# Interface variants of a minibinder against a thioredoxin family protein

The target was a thioredoxin family protein from Pseudomonadota.

Target sequence: MTVKVQVISQQPPGGRCNLYAGYAEALARQFGVEAEIVYSETRNAHGEGFPSLWLNGVALQPEDGLILMPADITAALDGMGISGAQVQGLAEALDAPLERMMEQAGKGGG

Starting minibinder sequence: NPEIRRNPRLRRFLLRFARFAFSGPDDREILRQTLAAVRTGEPSPNPSVNRFLARIIPDWHRYDRRHRRRRQQ

Predicted starting complex, target first:
């Protein structure tokens, strides 16, 4: 099973761009693949806003319409038939980028 | 959401989270809308903002590392 992971990010990246890059790194490590981070200065023909996370050519849709959370990612993988042992430990690995984001926000003085 | 008005720590957390999460150049309007909803405790006219807040609020402690460290001690 090969999973292709891509993040489309604006330049310079904002907080969600860095978060999704962290998700992409966790996914790449989980599945033994390389993640691609594409930086763009303009909204383009992707059809999605910035940032977006893509798995196997499919843009993941956040449940709230604003920000992907680890549960959105695991649900999307499950919908692709990728579950059980294939995703063991992934939910915890996806929490780490989110925790780093919130830790950095706290250190920045809010 | 009345929990936002009753809980200053939650309100401060949501302001910080939103400012970080929506810090990109295309996020200015969604950031403004989210901050307004958090500051007033009133629903946003943007339903995505309301869904976002409804999703984050029940689990906000999970994302607040200061709370996690105190709980362990």

Every structure and binding outcome here was computed, and none was measured in an experiment.

## The second helix and the contacts around target Leu66

The first mutant changed binder phenylalanine 17 to methionine, phenylalanine 22 to tyrosine and arginine 65 to proline. Phe17, in the binder's second helix, had rested against target Leu98, Met101 and Met102. Phe22, in the following loop, had touched target Arg16 and Leu66, and Arg65, in the fourth helix, target Glu103. These swaps greatly weakened predicted affinity, and the starting design remained the baseline. No reliable bound structure emerged. Proline may have disturbed the helix, but its effect could not be separated from those of the other swaps.

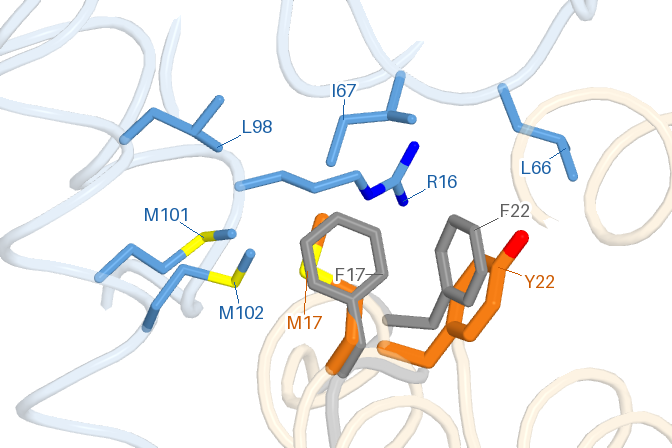
Binder phenylalanine 17 to methionine and phenylalanine 22 to tyrosine near target Arg16, Leu66, Leu98, Met101 and Met102, with old side chains gray, new ones orange and target residues blue. Only one of the repeated predictions is pictured each time, with dashes for its possible hydrogen bonds; the text counts only contacts that most of the models share.

The next mutant changed alanine 21 to leucine and isoleucine 30 to asparagine. The backbone of binder Ala21 had hydrogen-bonded to target Arg16, while Ile30, in the third helix, had leaned on target Leu66. With these swaps, the binder was expected to bind more tightly, and it became the baseline. Leu21 made a backbone-to-backbone hydrogen bond with target Arg16 and lay against that residue and Ile67, whereas Asn30 only grazed target Leu66. Binder Ser48 also reached target Gly65, though binder Arg55 lost its salt bridge to target Glu63. Either swap could have supplied the gain.

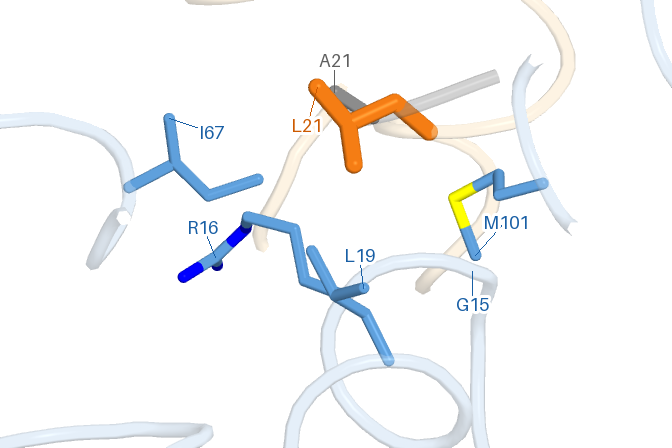
Binder alanine 21 to leucine, with target Gly15, Arg16, Leu19, Ile67 and Met101.

Phenylalanine 17 to tryptophan was then paired with phenylalanine 22 to tyrosine. Binder Phe17 had contacted target Met101, Met102 and Ala105, and Phe22 target Arg16 and Leu66. Relative to the baseline, this mutant was predicted to bind far worse. It could not be placed on the target with confidence. One or both enlarged rings may have fitted poorly, and a buried tyrosine hydroxyl would have needed a polar partner.

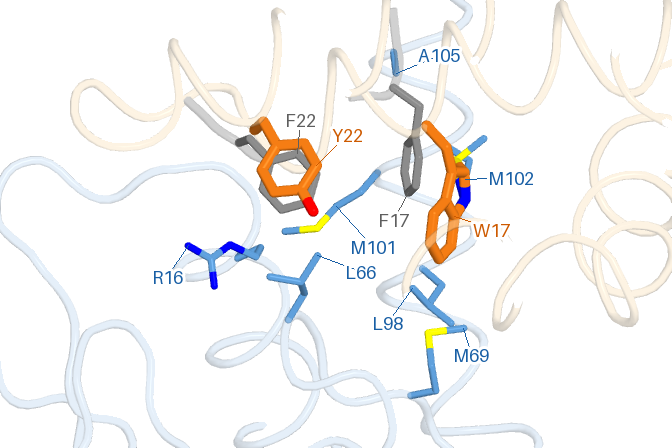
Binder phenylalanine 17 to tryptophan and phenylalanine 22 to tyrosine, with target Arg16, Leu66, Met101, Met102 and Ala105.

Another mutant changed binder arginine 16 to tyrosine, serine 48 to lysine and arginine 55 to histidine. Binder Arg16 and Ser48 had hydrogen-bonded to the target backbone at Ala105 and Asp64, respectively. Arg55 had touched target Met69 and formed salt bridges with target Asp64 and Asp72. Set against the baseline, the mutant's computed binding was far inferior. There was no dependable complex to inspect, but lysine may have been too long to replace a serine so close to the target backbone, and mostly neutral histidine would have been a poor partner for the acids.

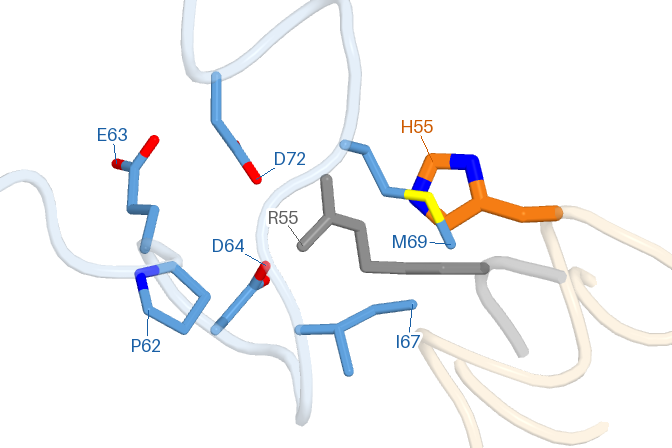
Binder arginine 55 to histidine, with target Glu63, Asp64, Met69 and Asp72.

Phenylalanine 17 to histidine, leucine 21 to valine and phenylalanine 52 to aspartate came together. Binder Phe17 had met target Met101, Met102 and Ala105; Leu21, target Arg16 and Ile67; and Phe52, target Asp64, Leu66 and Ile67. It seemed that these swaps left predicted affinity much lower. The binding arrangement was uncertain. Plausibly, polar groups suited the greasy surfaces badly, and binder Asp52 may also have repelled target Asp64.

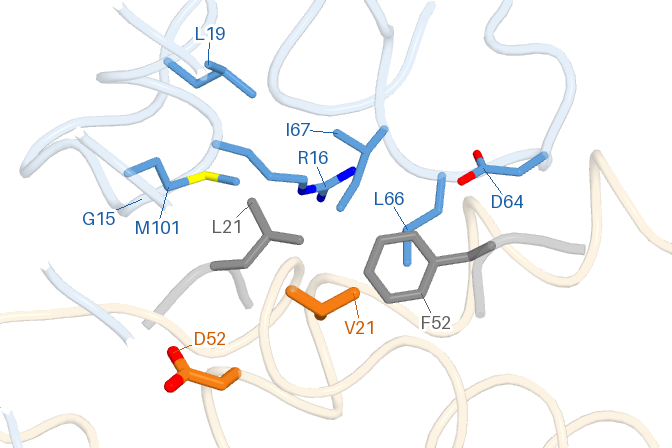
Binder leucine 21 to valine and phenylalanine 52 to aspartate, with target Arg16, Asp64, Leu66 and Ile67.

Asparagine 30 to leucine replaced a binder residue that had only brushed target Leu66. This swap weakened modelled affinity, so asparagine stayed. Leu30 did settle against target Leu66, and the contacts therefore did not explain the loss. Together with the earlier removal of isoleucine, the result suggested that this position preferred a smaller, polar side chain.

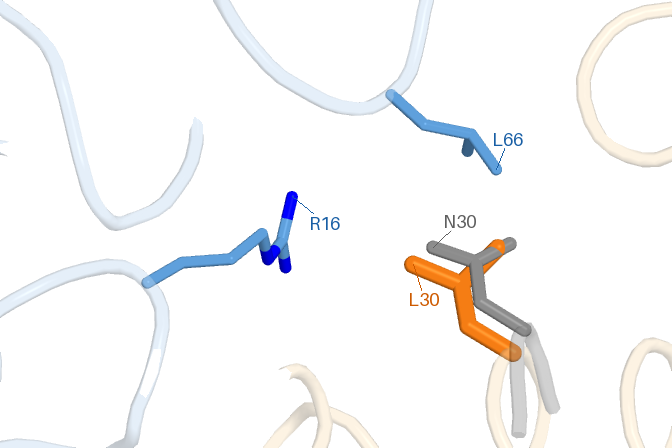
Binder asparagine 30 to leucine, with target Arg16 and Leu66.

The following mutant changed phenylalanine 22 to lysine and arginine 51 to asparagine. Binder Phe22 had lain against target Arg16 and Leu66, and Arg51 against target Asp64. With this pair, the binder was expected to bind much less tightly. No trustworthy placement was found. Lysine may have put a positive charge beside the target's arginine, while the other swap removed one near an aspartate, and either could have hurt.

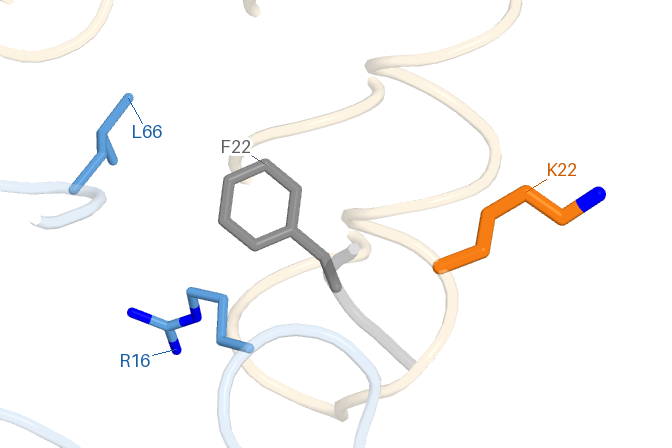
Binder phenylalanine 22 to lysine, with target Arg16 and Leu66.

## Along the target's C-terminal helix

Aspartate 59 to arginine altered a residue of the binder's fourth helix that had touched target Met102. Relative to the baseline, the mutant was predicted to bind better, and the swap was carried forward. Arg59 formed a salt bridge with target Asp95 and lay along target Leu98 and Met102. Arginine probably suited this mixed surface because its charged tip could reach the acid while its long stem covered nonpolar side chains.

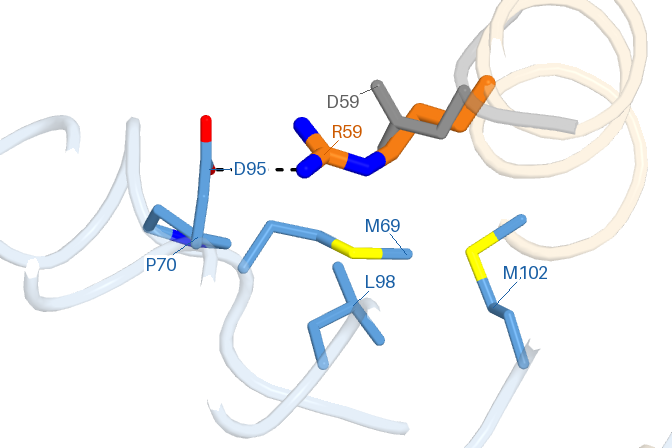
Binder aspartate 59 to arginine, with target Asp95, Leu98 and Met102.

Arginine 12 to histidine was combined with phenylalanine 13 to histidine. Binder Arg12 had scarcely reached target Gly110, while Phe13 had rested on target Met102 and Ala105. Against the baseline, computed binding was nearly indistinguishable, and the swaps were not kept. His12 made no lasting contact. His13 retained the old ring's partners, added target Gly106 and hydrogen-bonded to the backbone of target Met102, suggesting that a more polar ring could serve here.

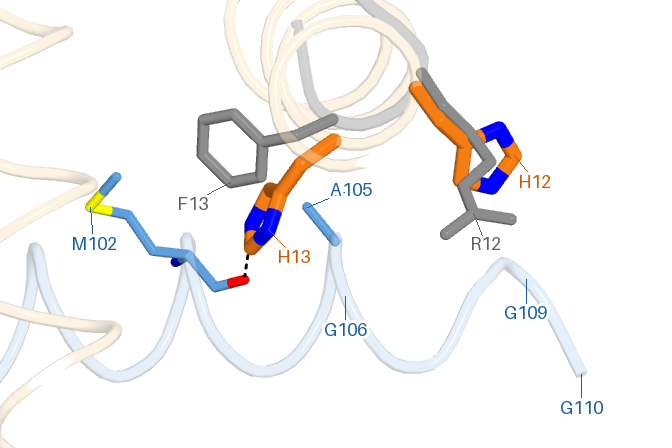
Binder phenylalanine 13 to histidine and arginine 12 to histidine, with target Met102, Ala105, Gly106 and Gly110.

The next swaps were phenylalanine 20 to isoleucine, leucine 21 to alanine and aspartate 26 to glycine. Binder Phe20 had touched target Gln104 and Ala105, and Leu21 target Arg16 and Ile67. Asp26, in the binder's loop, had a salt bridge to target Arg43 and a backbone hydrogen bond to target Gln10. The combination appeared to leave predicted affinity higher, and it became the baseline.

Ile20 added target Met101 to that position's partners, and binder Phe17 reached target Leu98. Ala21 and Gly26 kept their backbone hydrogen bonds but gave up the side-chain contacts. A closer fit along the target helix may have outweighed those losses, although no swap was tested alone.

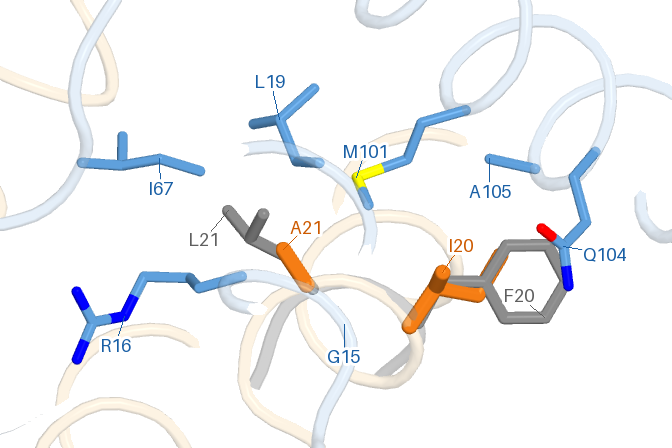
Binder leucine 21 to alanine and phenylalanine 20 to isoleucine, with target Arg16, Ile67, Met101, Gln104 and Ala105.

## The binder's loop and nearby helical contacts

Phenylalanine 22 to valine and phenylalanine 52 to isoleucine replaced rings that had both contacted target Leu66. Binder Phe22 had also met target Arg16, and Phe52 target Asp64, Ile67 and Met69. These swaps sharply weakened predicted affinity. Val22 merely skimmed target Ile67, while Ile52 lost target Met69 but kept the other partners. The shorter, branched side chains probably could not cover the target loop as the rings had.

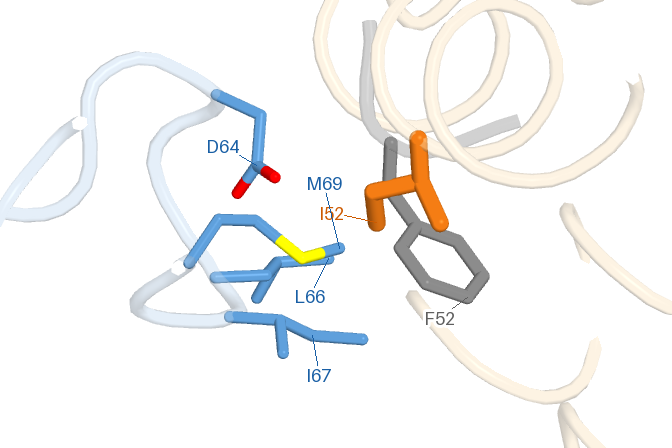
Binder phenylalanine 52 to isoleucine, with target Asp64, Leu66, Ile67 and Met69.

Glycine 26 to alanine accompanied arginine 55 to valine. The backbone of binder Gly26 had bonded to target Gln10, and Arg55 had paired with target Asp64 and Asp72 while touching Met69. With these swaps, the binder was expected to bind less tightly. Ala26 touched target His46 but lacked the hydrogen bond, and Val55 retained only target Met69. Losing polar contacts at either site, with little in return, was a likely cause.

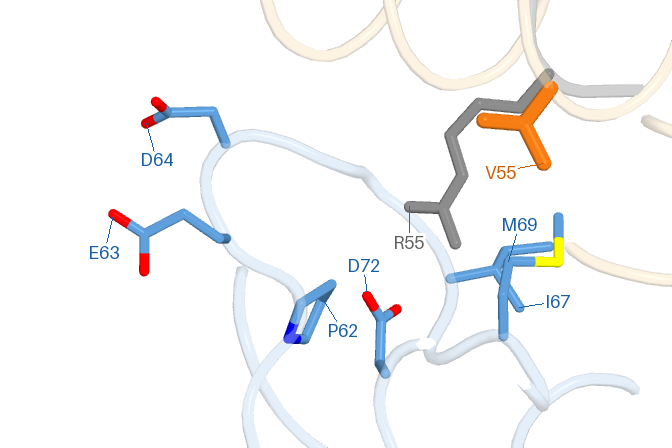
Binder arginine 55 to valine, with target Asp64, Met69 and Asp72.

Another mutant changed phenylalanine 13 to leucine, isoleucine 20 to valine and glycine 26 to tyrosine. Binder Phe13 had contacted target Met102 and Ala105; Ile20, target Met101, Gln104 and Ala105; and Gly26, target Gln10. Relative to the baseline, it was predicted to bind worse. Leu13 only grazed target Ala105 and Gly106. Val20 kept its partners and added a backbone hydrogen bond to target Gly15, while Tyr26 kept the backbone bond and lay against target Gln10 and Phe50. Thinner coverage of the target helix may have outweighed these additions, but the contacts gave no clear answer.

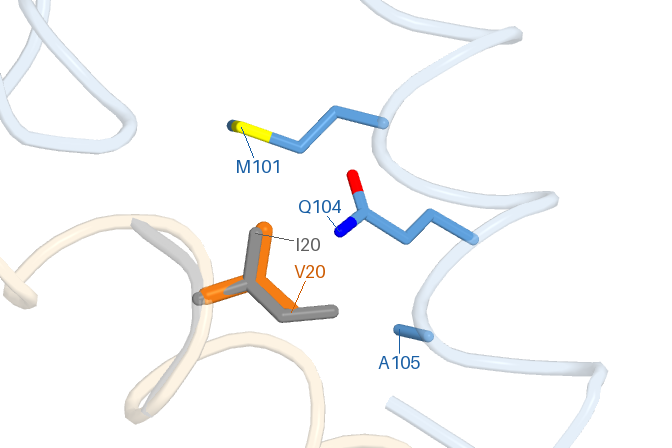
Binder isoleucine 20 to valine, with target Met101, Gln104 and Ala105.

Glycine 24 to aspartate, proline 25 to glutamine and arginine 55 to leucine followed. Binder Gly24 had brushed target Gly14 and Gly15, Pro25 had rested on target Gln10, and Arg55 had bridged to target Asp64 and Asp72. Compared with the baseline, the mutant's computed binding was essentially indistinguishable, and it was not adopted. Asp24 hydrogen-bonded to the target backbone from Gly14 through Cys17, and the Gln25 backbone bonded to target Gln10. Leu55 touched target Asp64 and Met69 without salt bridges. A carboxylate suits a run of backbone amides, so gains in the loop may have offset the lost charge pairing.

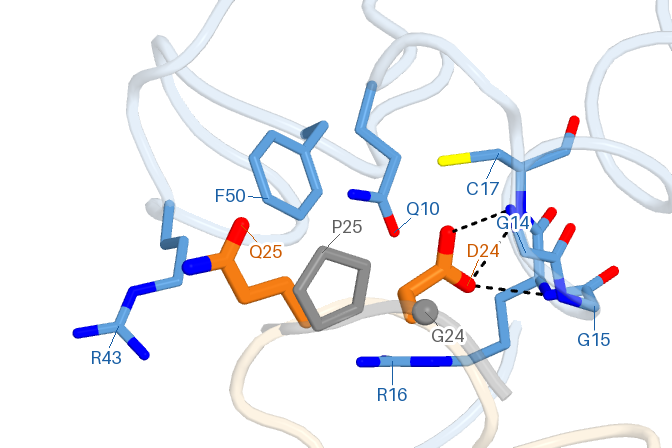
Binder glycine 24 to aspartate and proline 25 to glutamine, with target Gln10, Gly14, Gly15, Arg16 and Cys17.

## The target's methionine patch and its surroundings

Binder arginine 16 to asparagine was paired with phenylalanine 17 to isoleucine. The arginine had touched target Ala105 and bonded to the backbone of target Gly108, while Phe17 had covered target Leu98, Met101, Met102 and Ala105. The pair seemed to leave predicted affinity about where it was, and the baseline stood. Asn16 bonded to the backbone of target Ala105, and Ile17 kept all the ring's partners except Leu98. A sizeable aliphatic side chain could apparently do much of the ring's work in this setting.

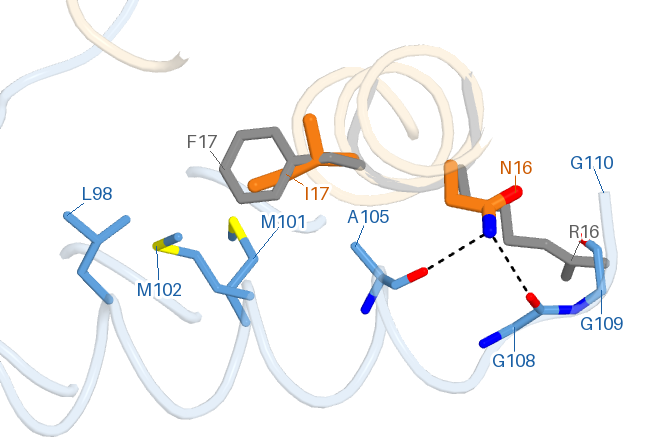
Binder phenylalanine 17 to isoleucine and arginine 16 to asparagine, with target Leu98, Met101, Met102, Ala105 and Gly108.

Phenylalanine 17 to threonine came with tryptophan 60 to methionine. Binder Phe17 had covered the same nonpolar patch, and Trp60 had made only glancing contact with target Met102. These swaps weakened computed affinity. Thr17 hardly reached target Met101 and Ala105. Binder Met60 settled against target Met102, while Arg59 lost that contact. Threonine was probably too small and polar for the patch, though its effect was not isolated.

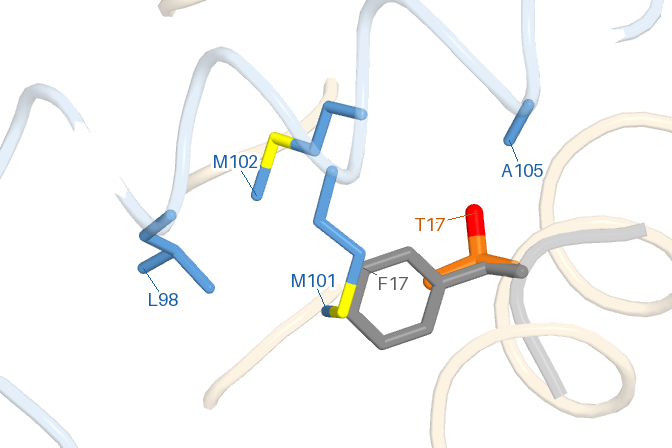
Binder phenylalanine 17 to threonine, with target Leu98, Met101, Met102 and Ala105.

A further mutant changed alanine 18 to isoleucine, threonine 34 to alanine and alanine 36 to glutamate, in the binder's second and third helices. Thr34 had lightly touched target Leu66, and neither alanine had a persistent contact. With these swaps, the binder was expected to bind about as tightly, and none was kept. The new residues made no steady contact with the target, which probably explained the tolerance, although binder His67 gained a hydrogen bond to target Glu103.

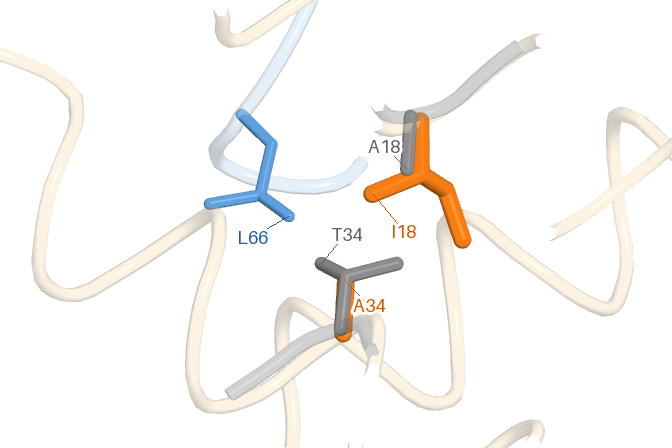
Binder threonine 34 to alanine and alanine 18 to isoleucine, with target Leu66.

Arginine 71 to histidine altered the binder's tail, where the arginine had no consistent target partner. Relative to the baseline, the mutant was predicted to bind about the same, and it was not carried forward. His71 also found no stable partner, suggesting that this position contributed little to the interface.

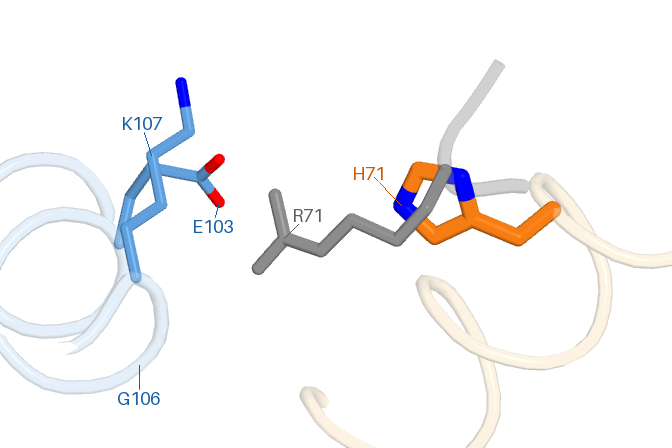
Binder arginine 71 to histidine, with target Glu103, Gly106 and Lys107.

## The whole interface

The best design differed from the start by phenylalanine 20 to isoleucine, aspartate 26 to glycine, isoleucine 30 to asparagine and aspartate 59 to arginine, with position 21 back at alanine. Its predicted binding was far better than that of the starting design, and its interface was modelled with confidence.

Final sequence: NPEIRRNPRLRRFLLRFARIAFSGPGDRENLRQTLAAVRTGEPSPNPSVNRFLARIIPRWHRYDRRHRRRRQQ

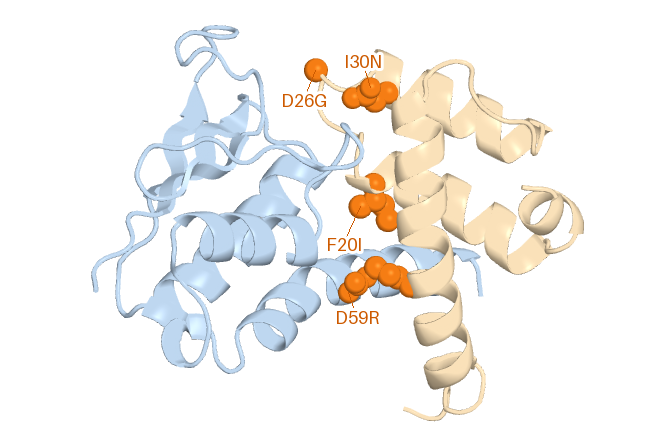
The final complex, with the target pale blue, the binder pale orange and side chains that differ from the start as orange spheres.

The predictions favored nonpolar cover on two parts of the target. Binder Phe13, Phe17 and Ile20 lay along the helix bearing target Met101, Met102 and Ala105, where histidine at binder position 13 and isoleucine at 17 were tolerated in combined mutants. Binder Phe22 and Phe52 covered the loop around target Leu66, and every mutant that replaced either fared far worse, though always alongside other swaps.

Around these patches, the predictions favored binder Arg59 facing target Asp95, and asparagine over leucine at binder position 30. The best design also kept binder Arg55 paired with target Asp64 and Asp72, binder Ser48 bonded to the target backbone, and the backbones of binder Ala21 and Gly26 bonded to target Arg16 and Gln10. The results argued against a small or polar residue at binder position 17, against shrinking or charging positions 22 and 52, and against giving up the Arg55 salt bridges without compensating contacts elsewhere.